User: Which surface of the target, an acylphosphatase from Actinomycetes, does this nanobody cover?

Target: MADRLTAYVHGLVQGVGFRWWVRGEAVELDLTGSATNLPDGRVCVVAEGSGDHLEELLHRLQEKRTSHRRPGRVDRVAFKWSPAKGERGFSVE

Starting nanobody: QVQLQESGGGLVQAGGSLRLSCAASGSTGNIYRSGWYRQAPGKLRELVAAIRSSGSTRYADSVKGRFTISRDNAKNTVYLQMNSLKAEDTAVYYCNAEKREGDFFVGYWGQGTQVTVSS

Modelled complex:
């Protein structure tokens, strides 16, 4: 019963089109939120929407070998679930 | 770093049984939740069953009473006993483990094992 996913993605995820890929996947899944480059090289993904679609986005982020043309390389995803805060649209930051 | 290896999938007739195993290796401490998910062609991956470190379990409505998740801590292995199998249970079954790290979790996945239920 979570409405919000927060995920910190480690790996080769900056400068490779990863945030724009996340936005594309999120839009396909009717999710709102953001994908934000962090100073330490991680990307922070916030997504809100249906639980099933949130879990699917999380699975796509976690795959070692992507089935959805994810750019870069994801080594580790740290995540948590929380109540929705009312994200609108999906921004790349 | 956790590696998960599923086994036990295969072809089985409707009404039959299979037992899936998920062996965990590597840094297996602090695994908070383990579970089984499945994905049929054209569908999203869905939770089938989960077991927490406390021993509490959760099942998808479609498998309650037919499937049982269990854990052998000495072997770092999680099992899914699947009884009374139906054609609709046909899918690739994936093992998942989530380690607690502070306020966050880190998830790991196996490569999947095919279960095919024939009529």
């Amino acid at each position: 019963m979570a409405d919000r996913l927060t995920a910190y993605v480690h790996g080769l995820v900056q400068g490779v089109g990863f945030r724009w890929w996340v936005r594309g996947e999120a839009v396909e899944l009717d999710l709102t939120g953001s994908a934000t480059n962090l100073p330490d090289g991680r990307v922070c993904v916030v997504a809100e929407g249906s639980g099933d679609h949130l879990e699917e986005l999380l699975h796509r982020l976690q795959e070692k070998r992507t089935s959805h043309r994810r750019p870069g390389r994801v080594d580790r995803v740290a995540f948590k679930w929380s109540p929705a805060k009312g994200e609108r649209g999906f921004s790349v930051e | 770093q956790v590696q998960l290896q599923e086994s036990g999938g295969g072809l089985v007739q409707a009404g039959g049984s299979l037992r899936l195993s998920c062996a965990a290796s590597g840094s297996t401490g602090n695994i908070y939740r383990s579970g089984w998910y499945r994905q049929a062609p054209g569908k999203l991956r869905e939770l089938v069953a989960a077991i927490r470190s406390s021993g509490s379990t959760r099942y998808a409505d479609s498998v309650k009473g037919r499937f049982t998740i269990s854990r052998d801590n000495a072997k770092n292995t999680v099992y899914l006993q699947m009884n009374s199998l139906k054609a609709e249970d046909t899918a690739v079954y994936y093992c998942n483990a989530e380690k607690r790290e502070g306020d966050f979790f880190v998830g790991y996945w196996g490569q999947g094992t095919q279960v095919t239920v024939s009529s």

Expert: It covers a helical stretch that includes the target's E55, E56, H59 and Q62, and neighbouring strands carrying Y8 and R76 to K80. The nanobody meets them with its CDR3 loop and some framework residues. Numbering runs sequentially along each chain, without an antibody scheme. All structures and binding outcomes here are computed, not measured.

User: With the starting design as the baseline, what does G107→A in CDR3 do?

Expert: It is predicted to impair binding severely. G107 grazes the target's Q62, V77 and F79, whereas the alanine design has no reliable pose. Glycine may allow a close approach or a backbone shape that even a methyl group disturbs.

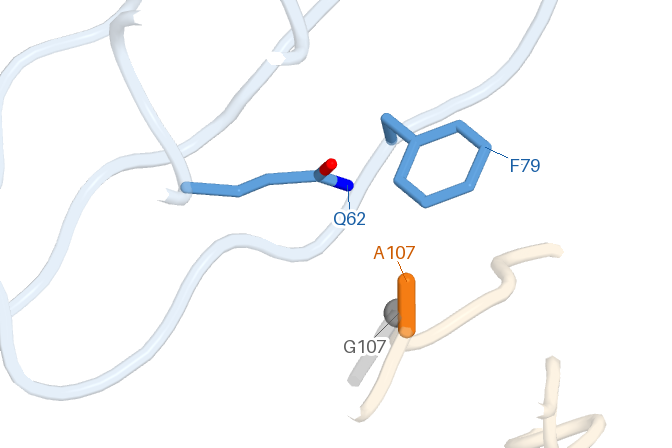
G107→A near the target's Q62 and F79, with the old side chain gray, the new one orange and target residues blue. In every panel, a dashed line is a polar contact in that particular model; the text goes by what most predictions agree on, which may be fewer bonds.

User: And Y108→R, next along the loop?

Expert: That is a predicted loss. Neither residue keeps a consistent contact with the target, so the contacts leave it unexplained.

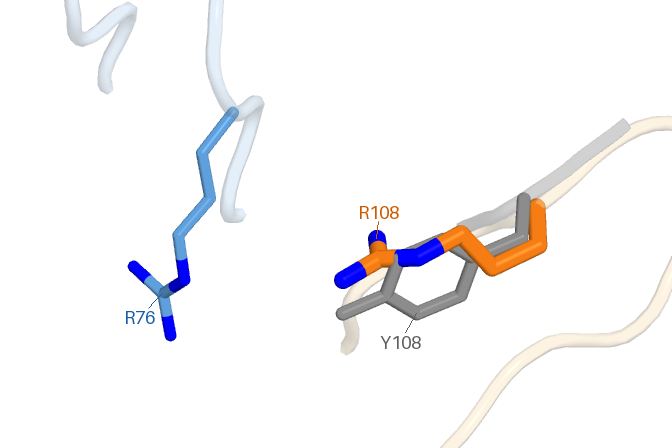
Y108→R, with the target's R76.

User: What about F104→I in CDR3?

Expert: A large loss is predicted. F104 rests against the target's Y8, A78, F79 and K80, but with isoleucine the nanobody cannot be placed with confidence. Both are hydrophobic, so shape may be the issue: isoleucine branches right beside the backbone.

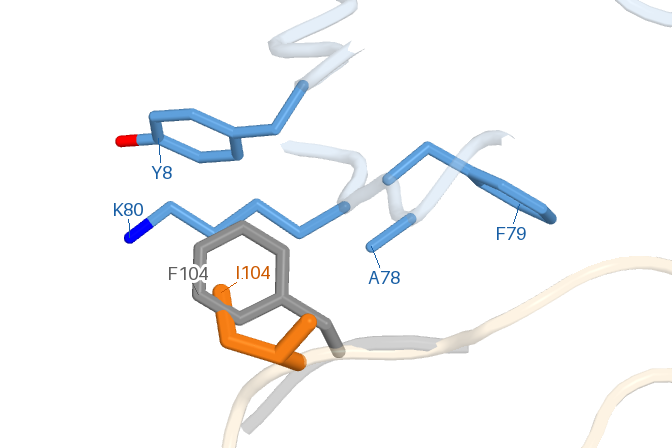
F104→I beside the target's Y8, A78, F79 and K80.

User: How does F104→L compare?

Expert: It is predicted to improve binding, and this design becomes the baseline. Leucine meets the same target residues as phenylalanine, so the aromatic ring is dispensable. Branching one carbon farther out than isoleucine, it may settle more comfortably onto this largely nonpolar patch.

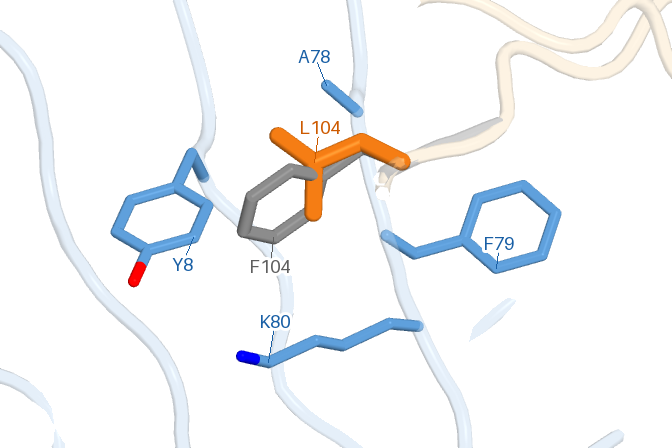
F104→L beside the target's Y8, A78, F79 and K80.

User: Then L104→E?

Expert: Binding is predicted to suffer badly. Leucine's contacts with the target's Y8 and A78 to K80 give way to an uncertain pose. Burying a carboxylate there is probably costly, even with the target's K80 nearby.

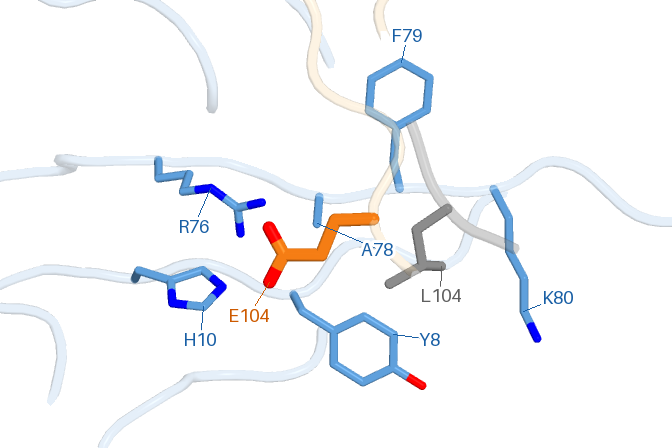
L104→E laid onto the baseline's pose, among the target's Y8, A78, F79 and K80.

User: What happens with E98→R in CDR3?

Expert: The mutation is predicted to impair binding. Arginine still leans on the target's F79, as glutamate does, and adds a salt bridge to its E55. However, the baseline's hydrogen bond from framework Y37 to that same E55 disappears, as does the contact between the nanobody's L104 and F79. The new ion pair seems to cost more than it brings.

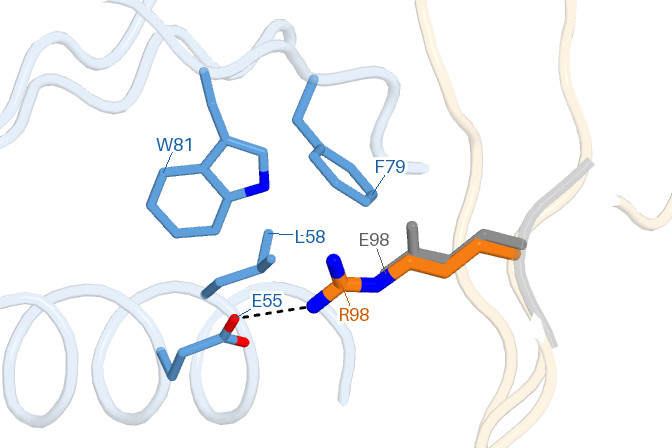
E98→R near the target's E55 and F79.

User: And L104→V?

Expert: This is a predicted loss. Valine keeps the target's A78, F79 and K80 but no longer reaches Y8, and the nanobody's Y37 loses its bond to E55. Shortness and early branching may both count against it, though the contacts don't explain why isoleucine fares worse still.

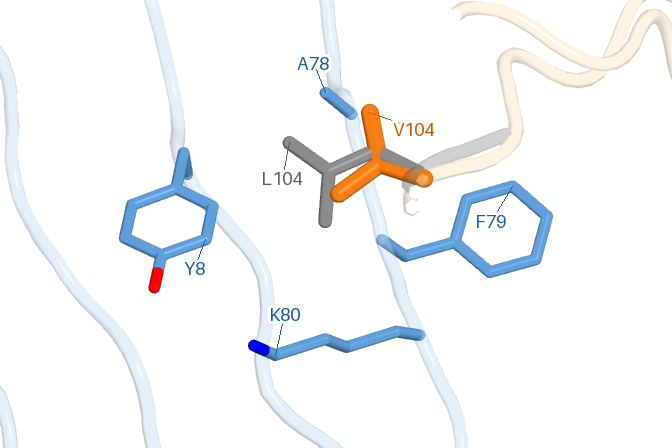
L104→V beside the target's Y8, A78, F79 and K80.

User: What does E101→D do in CDR3?

Expert: Predicted binding is about the same, so E101 stays. Both acids form a salt bridge with the target's R76, which apparently accommodates the shorter reach.

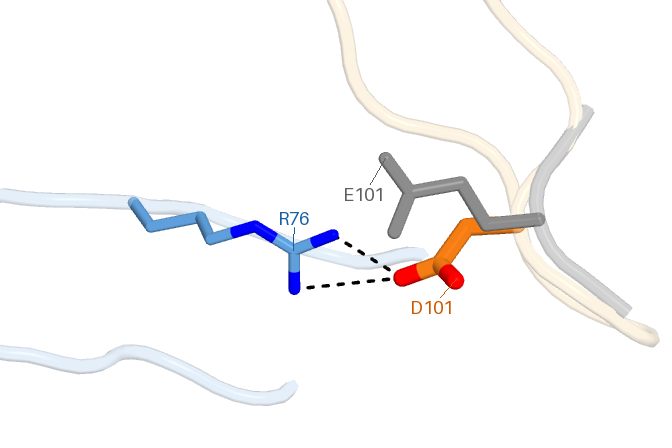
E101→D, with the target's R76.

User: How about L104→D?

Expert: It brings a large predicted loss. Where leucine covers the target's Y8 and A78 to K80, aspartate yields no dependable pose. Its shape resembles leucine's, which suggests that the patch needs nonpolar character as well as fit.

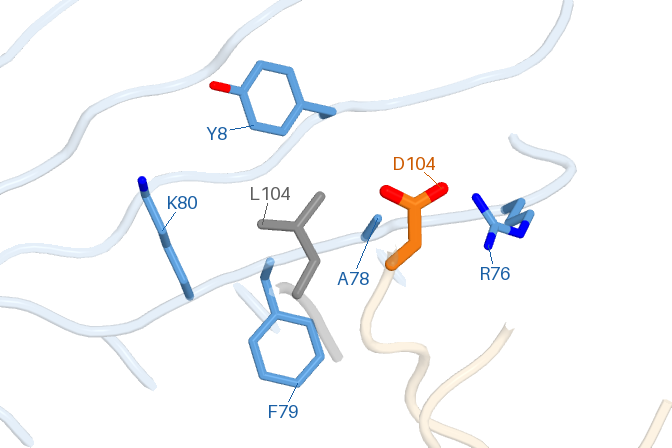
L104→D laid onto the baseline's pose, among the target's Y8, A78, F79 and K80.

User: What about G107→Y?

Expert: Tyrosine is predicted to impair binding. It replaces glycine's glancing contacts with a hydrogen bond to the target's E55 and packing against L58, Q62 and F79. Those additions may not repay a disturbed loop, although they don't explain why tyrosine does less harm than alanine.

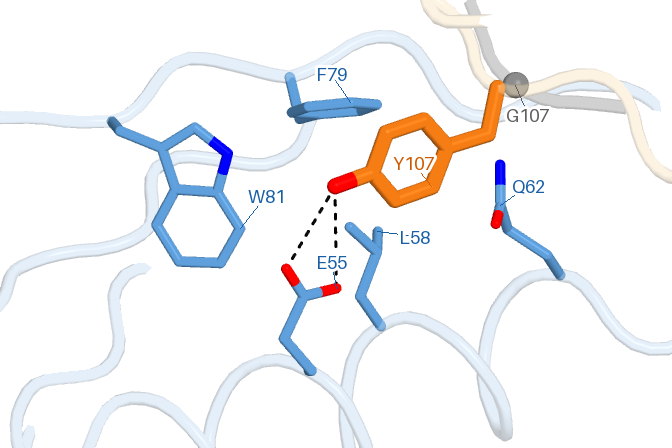
G107→Y among the target's E55, L58, Q62 and F79.

User: And E98→A?

Expert: The predicted loss is large. Glutamate lies against the target's F79, while alanine makes no lasting contact. A long side chain seems useful here, perhaps because its methylene groups can meet the ring.

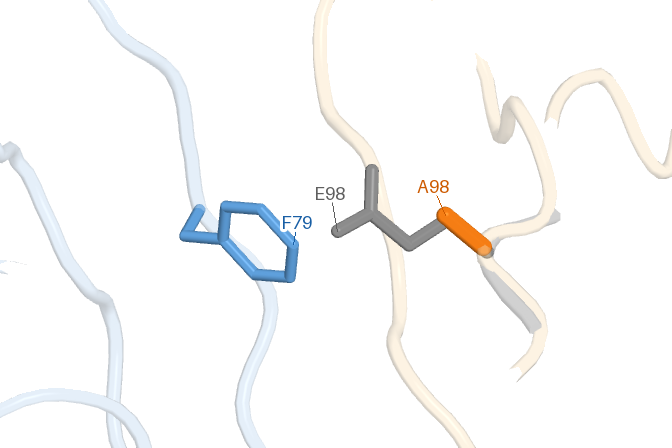
E98→A, with the target's F79.

User: What does F105→W do in CDR3?

Expert: It is predicted to impair binding. Both residues touch the target's F79 and form a backbone-to-backbone hydrogen bond with it, but with tryptophan the bond from the nanobody's Y37 to E55 is gone. The bulkier ring may shift how the nanobody sits.

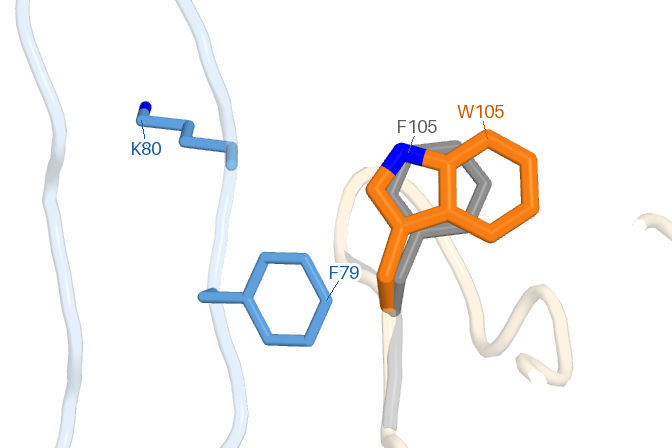
F105→W near the target's F79 and K80.

User: And E98→G?

Expert: A steep loss is predicted. The contact with the target's F79 vanishes, along with the bond from the nanobody's Y37 to E55. This fits a need for length at position 98: alanine and glycine both lose F79, while arginine keeps it and suffers less.

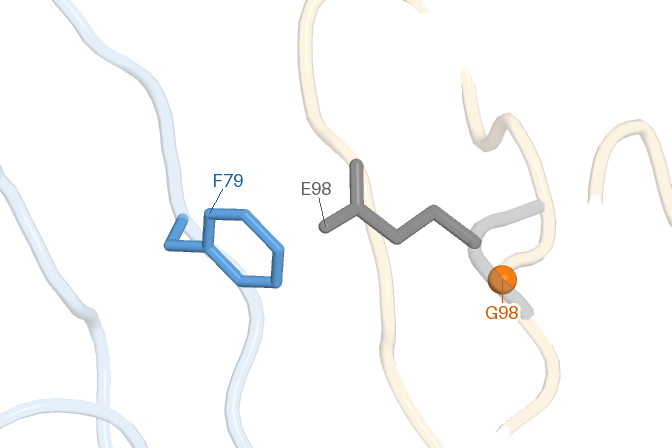
E98→G, with the target's F79.

User: What about R52→Y in CDR2?

Expert: It gives a predicted gain and joins L104 in the baseline. Neither arginine nor tyrosine touches the target consistently, so the contacts offer no explanation. An indirect effect on the nanobody's own loops is possible.

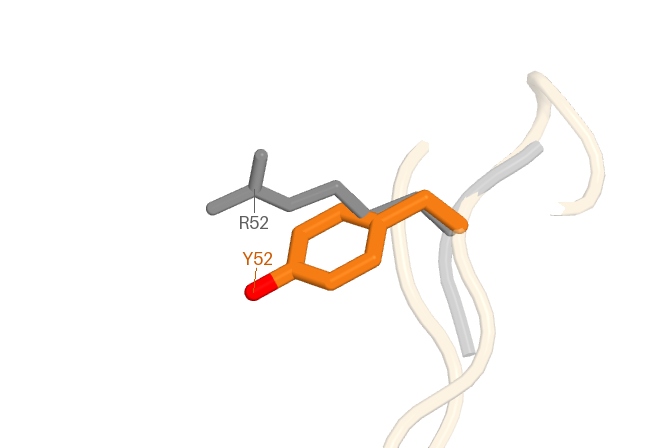
R52→Y, with no target residue close enough to be drawn.

User: How does E101→Y fare?

Expert: Predicted binding hardly moves, and E101 is kept. The salt bridge to the target's R76 shrinks to a faint touch, which suggests that this ion pair contributes little, perhaps because water competes for both charges.

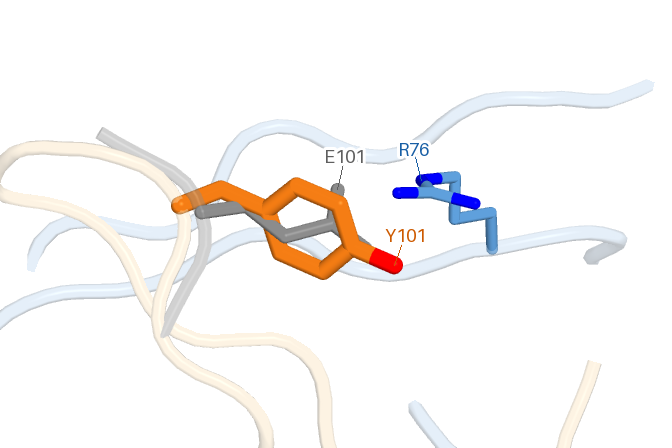
E101→Y, with the target's R76.

User: And V106→L in CDR3?

Expert: There is no appreciable predicted change, so valine stays. In the baseline it sits against the target's A78, and leucine reaches R76 as well. The extra bulk appears to be tolerated without helping.

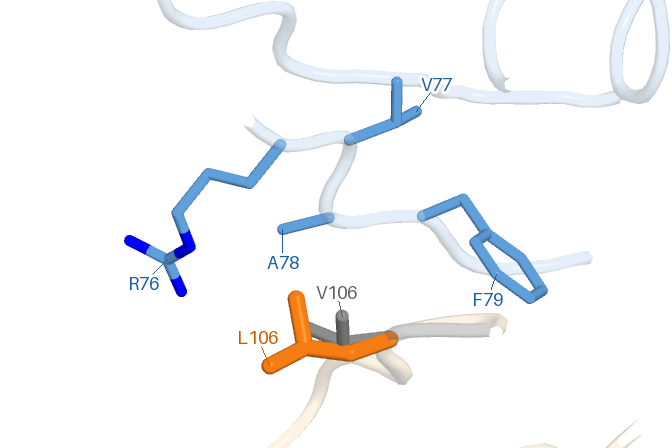
V106→L along the target's R76, V77, A78 and F79.

User: What about G29→D in CDR1?

Expert: It is predicted to be roughly neutral and is not carried forward. Neither residue has a persistent target contact, so the added charge probably faces solvent.

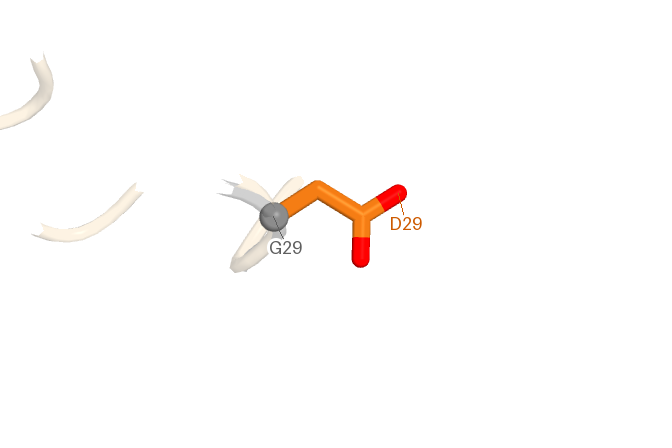
G29→D, with no target residue close enough to be drawn.

User: What does G107→K do?

Expert: Lysine is predicted to impair binding greatly. Where glycine only skims the target, lysine forms a salt bridge with its E55 and presses against L58, Q62 and F79. Meanwhile the nanobody's Y37 loses E55 and its E98 loses F79. As with alanine and tyrosine, a side chain here seems to upset an arrangement that glycine permits.

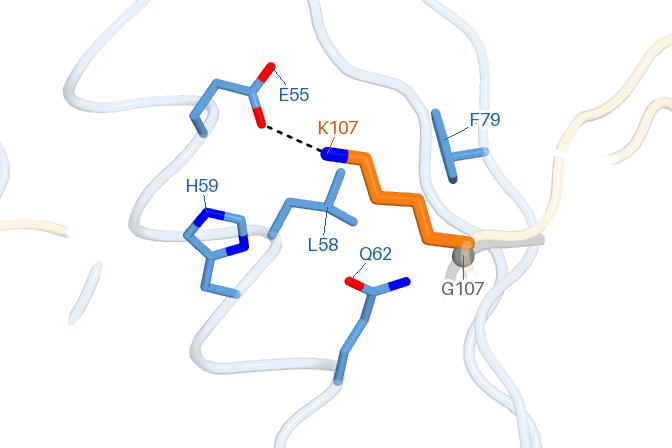
G107→K among the target's E55, L58, Q62 and F79.

User: And F105→L?

Expert: Binding is predicted to stay about level, and F105 remains. Leucine preserves both the backbone hydrogen bond and the packing with the target's F79. The position seems to accept a smaller hydrophobic side chain more readily than the larger tryptophan.

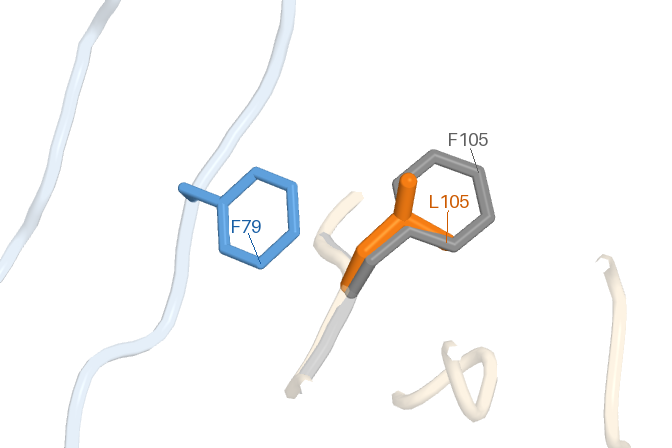
F105→L, with the target's F79.

User: Which design is best overall?

Expert: The one carrying F104→L and R52→Y. It shows a large predicted gain over the start, and its interface is modelled with confidence.

Final nanobody: QVQLQESGGGLVQAGGSLRLSCAASGSTGNIYRSGWYRQAPGKLRELVAAIYSSGSTRYADSVKGRFTISRDNAKNTVYLQMNSLKAEDTAVYYCNAEKREGDLFVGYWGQGTQVTVSS

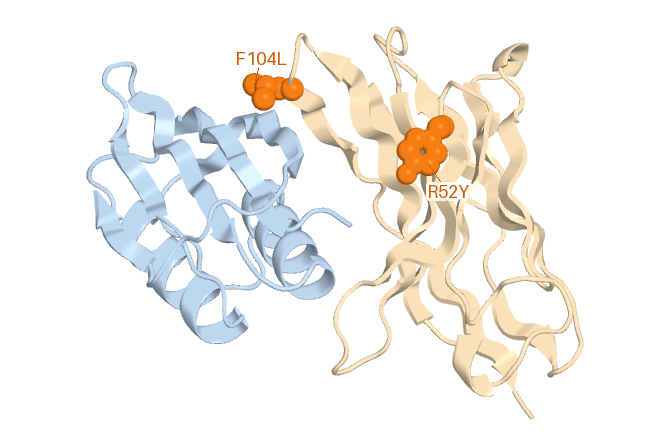
The whole final complex, with the target pale blue, the nanobody pale orange and the side chains of F104→L and R52→Y as orange spheres.

User: So what does this target want from a binder?

Expert: The predictions favor a CDR3 fitted closely around the target's F79. On the nanobody, that means leucine at 104 to cover the target's Y8 and A78 to K80, a long side chain at 98, with glutamate the best tried, and glycine at 107. Phenylalanine or leucine suits 105, whose backbone bonds to F79. Positions 101 and 106 are more forgiving, and tyrosine is favored over arginine at 52 for reasons the contacts don't reveal.

The framework completes the modelled interface: Y37, R45 and W109 hydrogen-bond to the target's E55, H59 and Q62 respectively, and L44 rests on its E56, though none of these nanobody positions is varied here.

The predictions disfavor acidic or beta-branched residues at 104, tiny ones at 98, tryptophan at 105, arginine at 108 and every replacement tried at 107. They also argue against reaching for the target's E55 from 98 or 107, since each new bond to it from there comes with a predicted loss.